The target is an E2F/DP family winged-helix DNA-binding domain-containing protein from Otomorpha, and the sequence used here may be a single domain of it.

Target sequence: THTHTTEPHFAWHYRCDVSLWKLTKRFMELFCMAPDGILDLKEATQKLGTHKRRVYDITNVLFGIDVIQKESANKIKWS

The binder is a nanobody of 113 residues, numbered sequentially along the chain rather than by an antibody scheme.

Starting sequence: QVQLQESGGGLVQPGGSLRLSCAASGTSSKSNVMGWYRQAPGKERELVASIIIGFMPFYAESVEGRFTISRDNVKNTLYLQMNSLKPEDTAMYYCRDPVHGSWGQGTQVTVSS

Here is the predicted structure of the unmutated complex.
Amino acid sequence: THTHTTEPHFAWHYRCDVSLWKLTKRFMELFCMAPDGILDLKEATQKLGTHKRRVYDITNVLFGIDVIQKESANKIKWS
Amino acid sequence: QVQLQESGGGLVQPGGSLRLSCAASGTSSKSNVMGWYRQAPGKERELVASIIIGFMPFYAESVEGRFTISRDNVKNTLYLQMNSLKPEDTAMYYCRDPVHGSWGQGTQVTVSS
């Protein structure tokens, strides 16, 4: 095993705990299957069986790389 | 109008490989996200892999390590390299732009001994 600490994309995966990574995969499955590319975050939180903060951790990353935008108060869409 | 045309499916033995292609025409070629999906008879459609600009690809657990999604932005072509195929991979495979909204006819992959 290496100590790799400096690459941004590697840091996301390496520093993300296993449960957040698994949650992110489930979130991406929902979003990629969402009609017209629009996901209701309240609905997603319920389906994932998680806390709203965990969903925001995921969406904040996607906002930061500019691949999603706010559609309305609780809805996001692919850019 | 967006038109997506899947190709590259076929009949293969377990352990074999196939490379699927998805040619895009019309206006959808620069979406931030594209994906491969599949539907086996009697089952719900599922996401197989997706590729997001600026981020690593995502894969369903059932195909991780065996399938590779890639994109040729010059040719506007999305690929799915499928290695170590199993009978459970038998399905109709579709490419899709989530914003596009509609599904094409797909390409059949059949894995049987």
């Amino acid at each position: 095993t290496h100590t790799h600490t400096t690459e941004p994309h590697f840091a996301w995966h390496y520093r993300c705990d296993v449960s957040l990574w698994k949650l992110t995969k489930r979130f991406m499955e929902l979003f990629c299957m969402a009609p017209d590319g629009i996901l209701d975050l309240k609905e997603a939180t319920q389906k994932l069986g998680t806390h709203k903060r965990r969903v925001y951790d995921i969406t904040n990353v996607l906002f930061g790389i500019d691949v999603i935008q706010k559609e309305s108060a609780n809805k996001i869409k692919w850019s | 109008q967006v038109q997506l045309q899947e190709s590259g499916g076929g009949l293969v033995q377990p352990g074999g490989s196939l490379r699927l292609s998805c040619a895009a025409s019309g206006t959808s070629s620069k979406s931030n996200v594209m994906g491969w999906y599949r539907q086996a008879p009697g089952k719900e459609r599922e996401l197989v892999a997706s590729i997001i600009i600026g981020f690593m690809p995502f894969y369903a657990e059932s195909v991780e390590g065996r399938f590779t999604i890639s994109r040729d932005n010059v040719k506007n072509t999305l690929y799915l390299q499928m290695n170590s195929l199993k009978p459970e991979d038998t399905a109709m495979y579709y490419c899709r732009d989530p914003v596009h909204g509609s599904w094409g006819q797909g390409t059949q992959v059949t894995v049987s001994s």

The site on the target includes a helical stretch from Trp21 to Met33 and a second one bearing Val61, Leu62 and Ile65. A strand contributes Trp78, and loops supply Ala34 to Gly37, Asp66, Val67 and Ser79. All structures and binding effects here are computed from modelled interfaces, not measured. Each design is built on, and compared with, the best one so far, called the template.

G54Y, in CDR2, leaves predicted binding about the same. Glycine only grazes the target's Ile65, and the much larger tyrosine does no more, so the starting sequence remains the template.

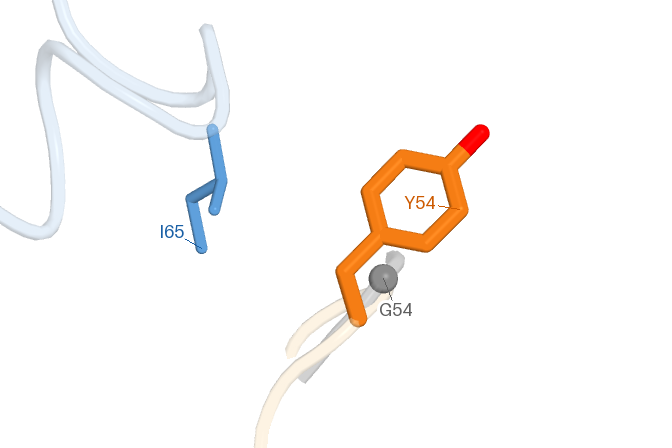
G54Y beside target Ile65, with the old side chain in gray, the new one in orange and target residues in blue. In every panel, a dashed line is a polar contact in that particular model; the discussion ignores those that don't recur across predictions.

P98F, in CDR3, is expected to hurt. Proline rests against the target's Trp78 and forms a backbone hydrogen bond with its Gly37. Phenylalanine keeps the Trp78 contact and reaches Cys32, but the bond disappears. The bulky ring may fit this loop poorly, and it is not kept.

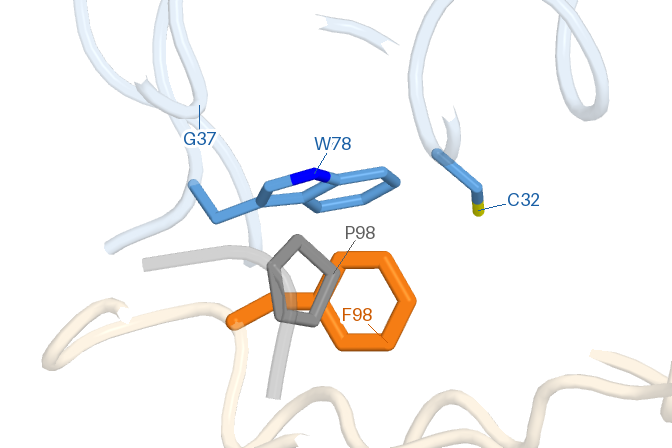
P98F with target Cys32, Gly37 and Trp78.

S50F+I52Y+P98K ranks far lower. In the template, Ser50 lightly touches the target's Cys32, Ile52 lies against Met28, Val67 and Trp78, and Pro98 also meets Trp78. The new design cannot be placed reliably on the target, so crowding by three larger side chains is only a guess.

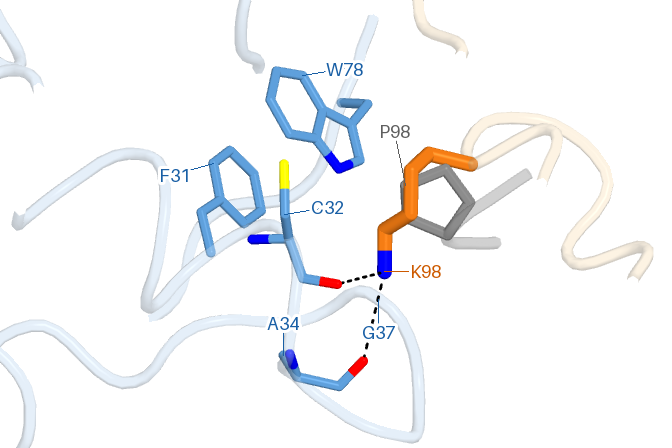
P98K with target Phe31, Cys32, Ala34, Gly37 and Trp78.

V33F+F55D+M56L is expected to be a much weaker binder. Originally Val33 contacts the target's Trp78, Phe55 covers Val61 and Ile65, and Met56 brushes Trp21. No dependable bound arrangement emerges afterward. Putting a charged aspartate against a nonpolar patch could be costly, but its effect cannot be separated from the others.

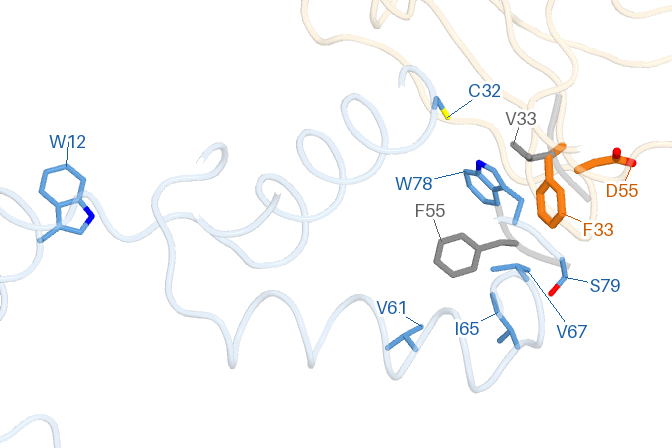
V33F+F55D with target residues including Val61, Ile65, Val67 and Trp78.

I52L+I53R+G101V ranks higher and becomes the template. Leu52 keeps the contacts with the target's Val67 and Trp78, though not Met28. Where Ile53 hardly reached the target, Arg53 lies along Val67 and hydrogen-bonds to the Ile65 backbone. Val101 meets Asp36, whereas glycine had no lasting partner.

These gains apparently outweigh the losses, which include the binder's Phe55 contact with Ile65 and the backbone bonds from its Tyr59 to Lys25 and its Pro98 to Gly37. No single replacement can take the credit.

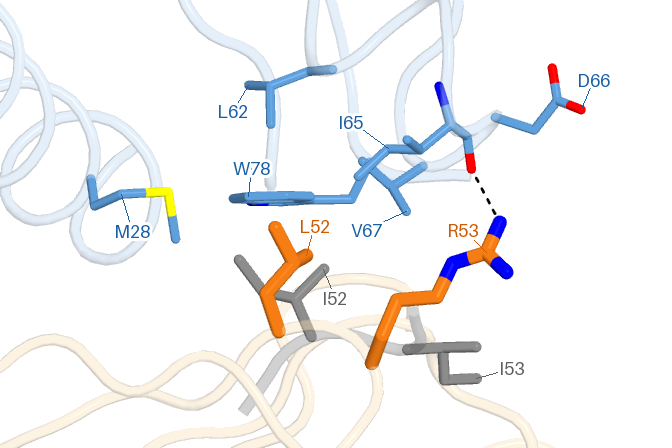
I52L+I53R with target Met28, Leu62, Ile65, Asp66, Val67 and Trp78.

With R53Y+F58R+P98E, predicted binding is far weaker. The design removes the arginine that bonds to the target's Ile65, and puts charges where Phe58 met Trp21, Lys25 and Met28 and where Pro98 met Trp78. Its placement is too uncertain to show what the new side chains do.

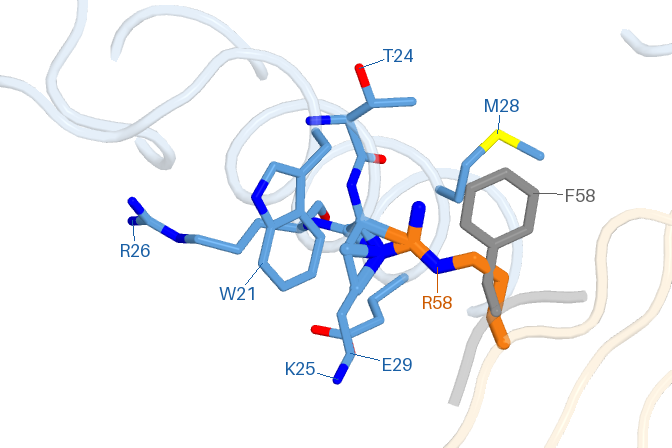
F58R with target residues including Trp21, Thr24, Lys25 and Met28.

F58Y+Y59T is computed to be unfavorable. Thr59 gains a backbone hydrogen bond to the target's Lys25, which Tyr59 only skimmed. Tyr58, however, retains just Met28, losing Trp21 and Lys25. The lost packing against this helix may matter more than the added bond.

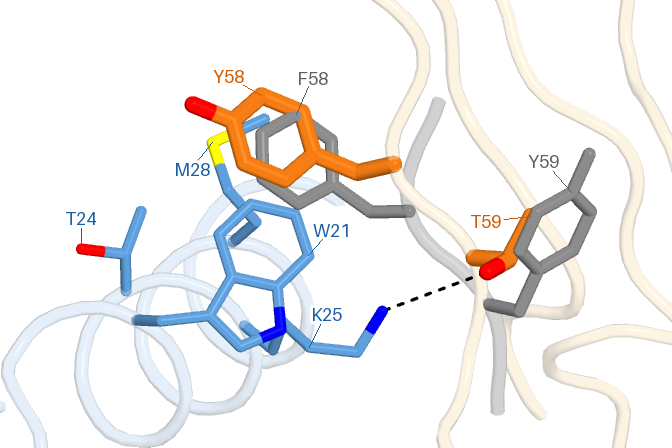
F58Y+Y59T with target Trp21, Thr24, Lys25 and Met28.

V33P+F58L+V99T ranks much lower. All three positions keep their target partners: Trp78 for Pro33 and Thr99, and Trp21, Lys25 and Met28 for Leu58. Nearby, the binder's Asn32 loses its contact with Val67 and its bond to the Ser79 backbone. Proline restricts the backbone and lacks an amide hydrogen, so it may distort CDR1.

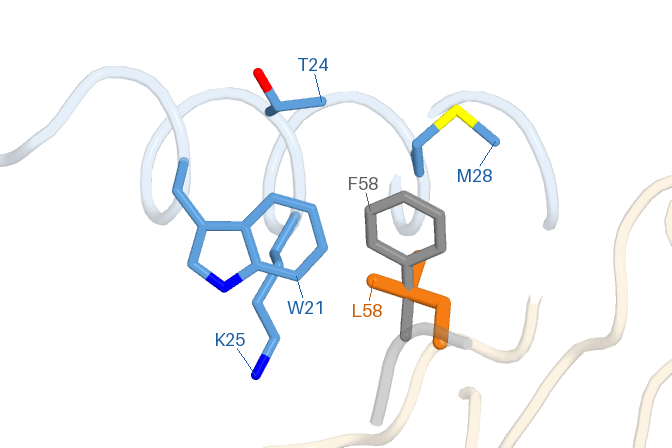
F58L with target Trp21, Thr24, Lys25 and Met28.

L52Q+F58V+V101P is expected to be a weaker binder. Gln52 trades the target's Val67 for Met28, the short Val58 no longer reaches Trp21, and Pro101 nearly leaves Asp36. The binder's Arg96 also loses a bond to the Cys32 backbone. New contacts from its Phe55 and Pro98 do not appear to compensate.

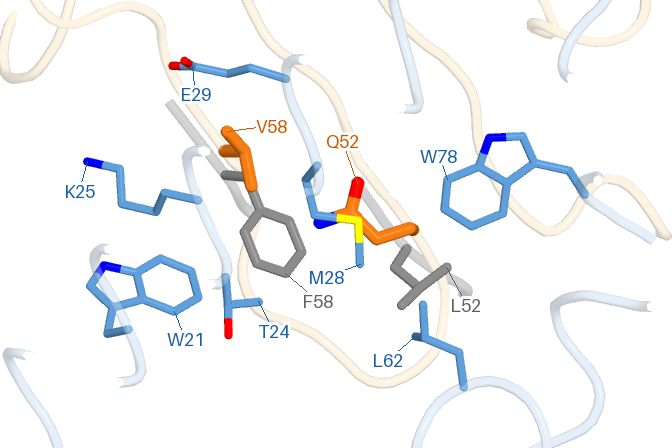
F58V+L52Q with target residues including Trp21, Lys25, Met28 and Trp78.

F58L+V99T ranks lower. Both side chains keep their target partners, so the contacts explain little, although leucine may cover the helix less fully than a phenyl ring. The same pair fared much worse against the template when V33P accompanied it. The binder's Asn32 keeps its contacts here, which points to that proline as the source of the extra damage.

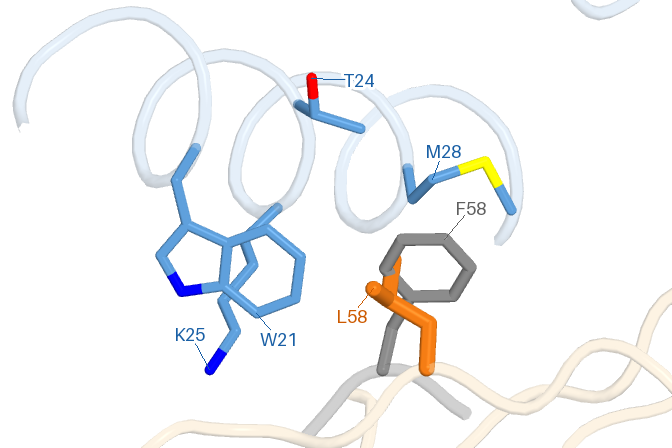
F58L beside target Trp21, Thr24, Lys25 and Met28.

P98N is expected to help, and it is carried forward. Asparagine contacts the target's Trp78 as proline did, and the differences lie elsewhere. The binder's Val33 gains Val67, its Leu52 gains Met28 and its Arg53 bonds to the Asp66 backbone, while its Asn32 lets go of Val67. This replacement comes alone, so it earns the credit. A compact polar residue may let the interface settle in a way that rigid proline and bulky phenylalanine do not.

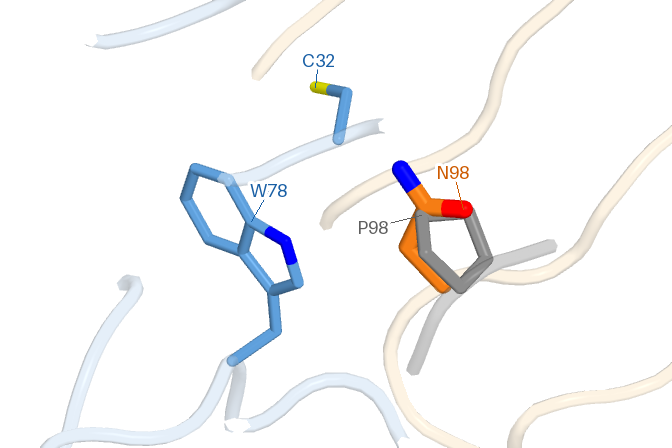
P98N with target Cys32 and Trp78.

N32S+R96L+N98P is computed to be strongly unfavorable. Ser32 engages the target's Val67 and Ser79 more extensively than asparagine did. But Arg96 had hydrogen-bonded to the target backbone at Cys32, Ala34 and Pro35, and leucine, with no side-chain donor, finds no stable contact. That loss and the reversal at position 98 probably outweigh any gain in CDR1.

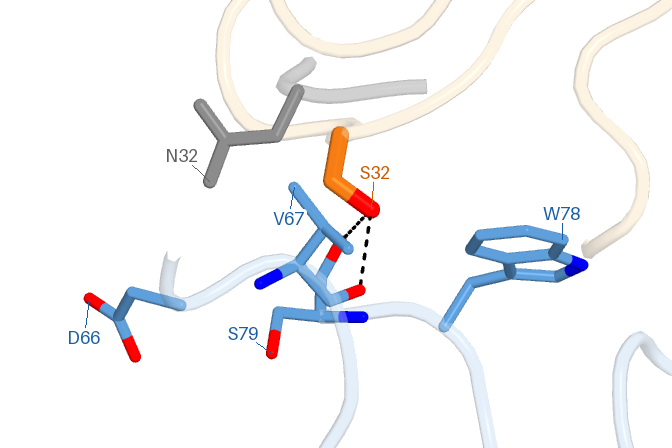
N32S with target Asp66, Val67, Trp78 and Ser79.

Predicted binding is weaker for N32D+S50N. Asn50 sits more firmly against the target's Cys32 than serine did, but Asp32 loses the bond to the Ser79 backbone. Aspartate resembles asparagine in shape, yet it is charged and its side chain cannot donate a hydrogen bond, which may account for the loss.

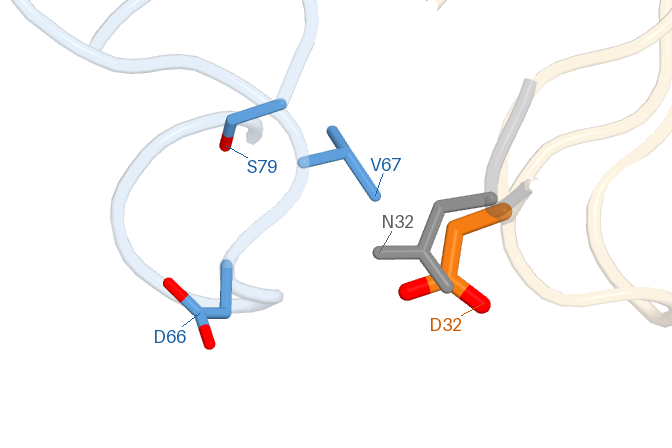
N32D with target Asp66, Val67 and Ser79.

V33P+N98P is expected to hurt greatly. Pro33 keeps the target's Trp78 but loses Val67, while Pro98 recovers the backbone bond to Gly37. Their neighbors in the binder suffer: Asn32 loses its bond to Ser79, and Arg96 its bonds to Cys32 and Ala34. The prolines plausibly hold both loops in less suitable shapes.

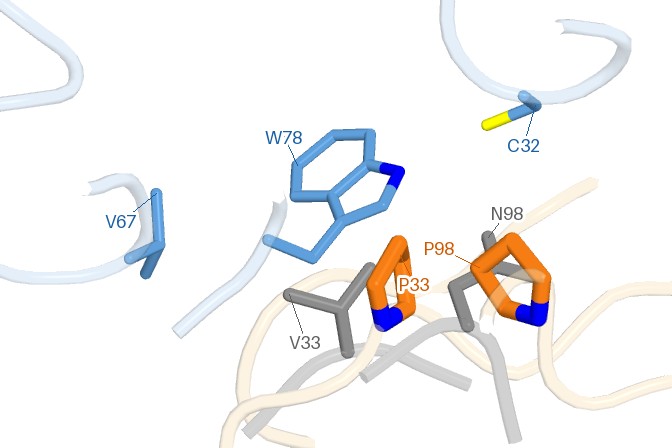
N98P+V33P with target Cys32, Val67 and Trp78.

L52H+R96N+V99G ranks far below the template. His52 retains the target's Trp78 but not Met28 or Val67, Asn96 makes none of arginine's bonds, and Gly99 gives up Trp78 and Ser79. The whole binder also shifts. Asparagine may be too short to stand in for arginine, though any of the three replacements could contribute.

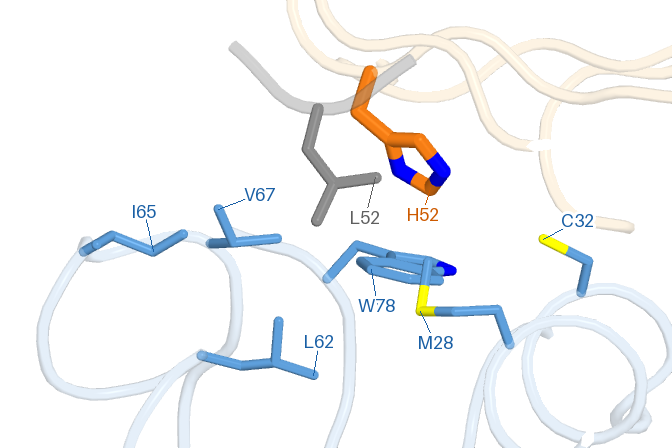
L52H with target residues including Met28, Val67 and Trp78.

V101N is computed to be roughly neutral and is not adopted. Asparagine keeps valine's contact with the target's Asp36 and adds a bond to its backbone. Meanwhile the binder's Arg53 exchanges its Asp66 bond for contact with Ile65. A new hydrogen bond need not bring a net gain, since both partners must first give up water.

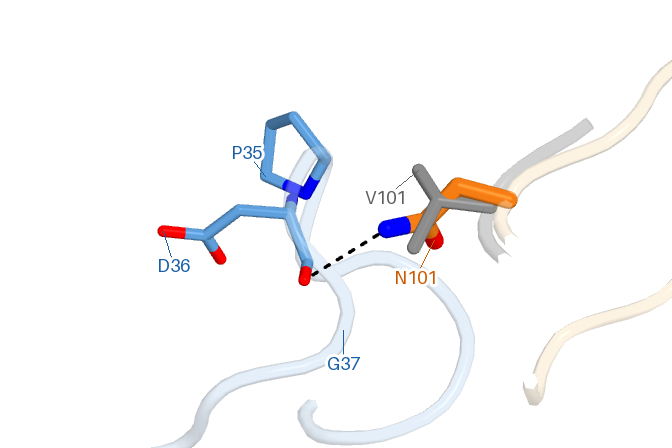
V101N with target Pro35, Asp36 and Gly37.

M56P+H100R is expected to be a stronger binder and becomes the template. Met56 lay against the target's Ile65, whereas Pro56 meets Trp21, and the binder's neighboring Phe55 now covers Leu62 and Ile65. The binder's Asn32 takes over the Val67 contact from Val33, and its Arg53 loses the Asp66 bond.

Neither histidine nor arginine at position 100 holds a lasting contact. Improved nonpolar packing by CDR2 is therefore the likelier explanation, although the two replacements are not tested separately.

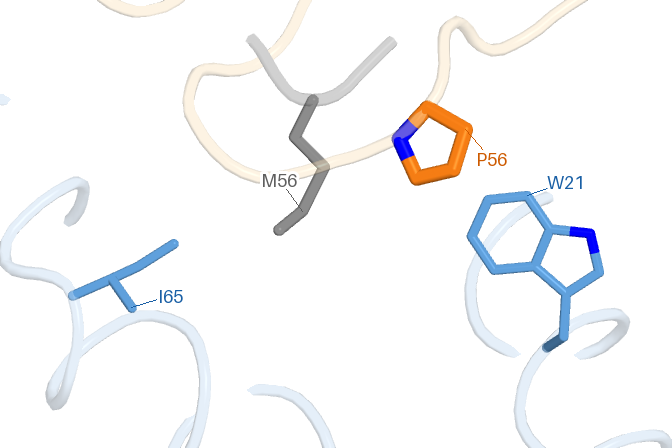
M56P with target Trp21 and Ile65.

R96K ranks about level with the template, which keeps its arginine. Lysine bonds to the target backbone at Cys32 but not at Ala34 or Pro35. This suggests that a long, positively charged donor reaching Cys32 is enough.

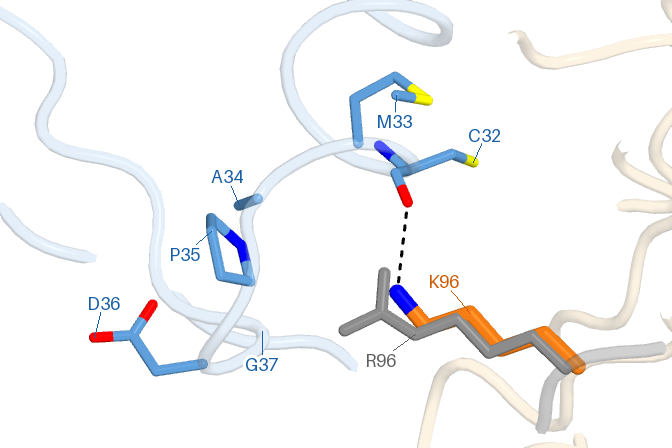
R96K with the target stretch from Cys32 to Gly37.

For P56W+R96I+N98M, predicted binding is much weaker. Trp56 contacts the target's Ile65 instead of Trp21, and the binder's Phe55 loses Leu62 and Ile65. Ile96 makes none of arginine's backbone bonds. Met98 touches Cys32, but lacks the bond to its backbone and the Trp78 contact that Asn98 has in this template. Both loops lose interactions, so the blame cannot be assigned to one replacement.

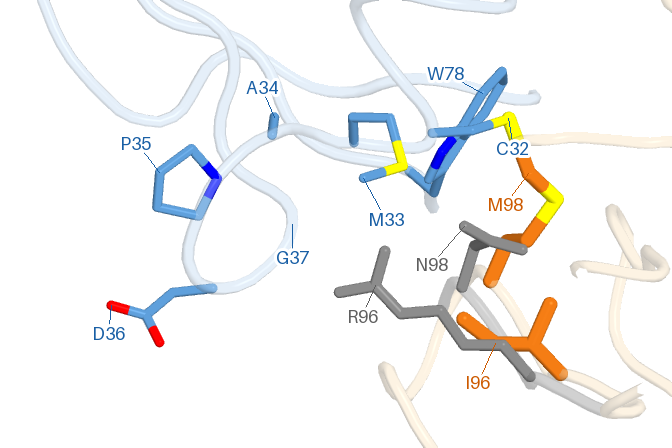
R96I+N98M with target Cys32 to Gly37 and Trp78.

The best design overall carries I52L+I53R+M56P+P98N+H100R+G101V. It ranks far higher than the start, and its interface is predicted with confidence.

Final sequence: QVQLQESGGGLVQPGGSLRLSCAASGTSSKSNVMGWYRQAPGKERELVASILRGFPPFYAESVEGRFTISRDNVKNTLYLQMNSLKPEDTAMYYCRDNVRVSWGQGTQVTVSS

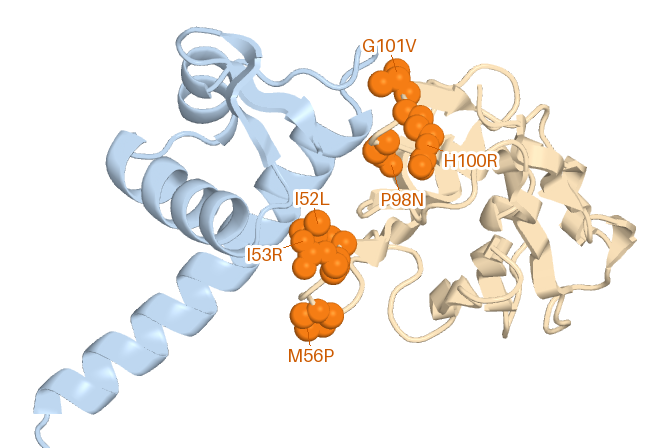
The final complex, with the target in pale blue, the binder in pale orange and side chains that differ from the start as orange spheres.

Against this target, the predictions favor nonpolar packing supported by hydrogen bonds to the target backbone. In CDR2 they favor phenylalanine at 58 against Trp21, Thr24, Lys25 and Met28, and an aliphatic residue at 52 against Met28, Val67 and Trp78. The best design also sets its Phe55 on Leu62 and Ile65, its Pro56 on Trp21 and its Arg53 at the Ile65 backbone. The binder's valines at 33 and 99 contact Trp78, while its framework residues Tyr37 and Leu47, never varied, cover Cys32 and Met33.

For the polar contacts, the predictions favor arginine or lysine at binder position 96 and asparagine at 98, both reaching the target's Cys32 backbone, and a neutral donor at binder position 32 for Ser79. Position 101 accepts valine or asparagine. They disfavor proline at binder position 33 and proline or phenylalanine at 98. Designs that replace Phe58, put a polar residue at 52, put aspartate at 32 or 55, or remove the positive charge at 96 also rank lower, though that evidence comes from combined replacements.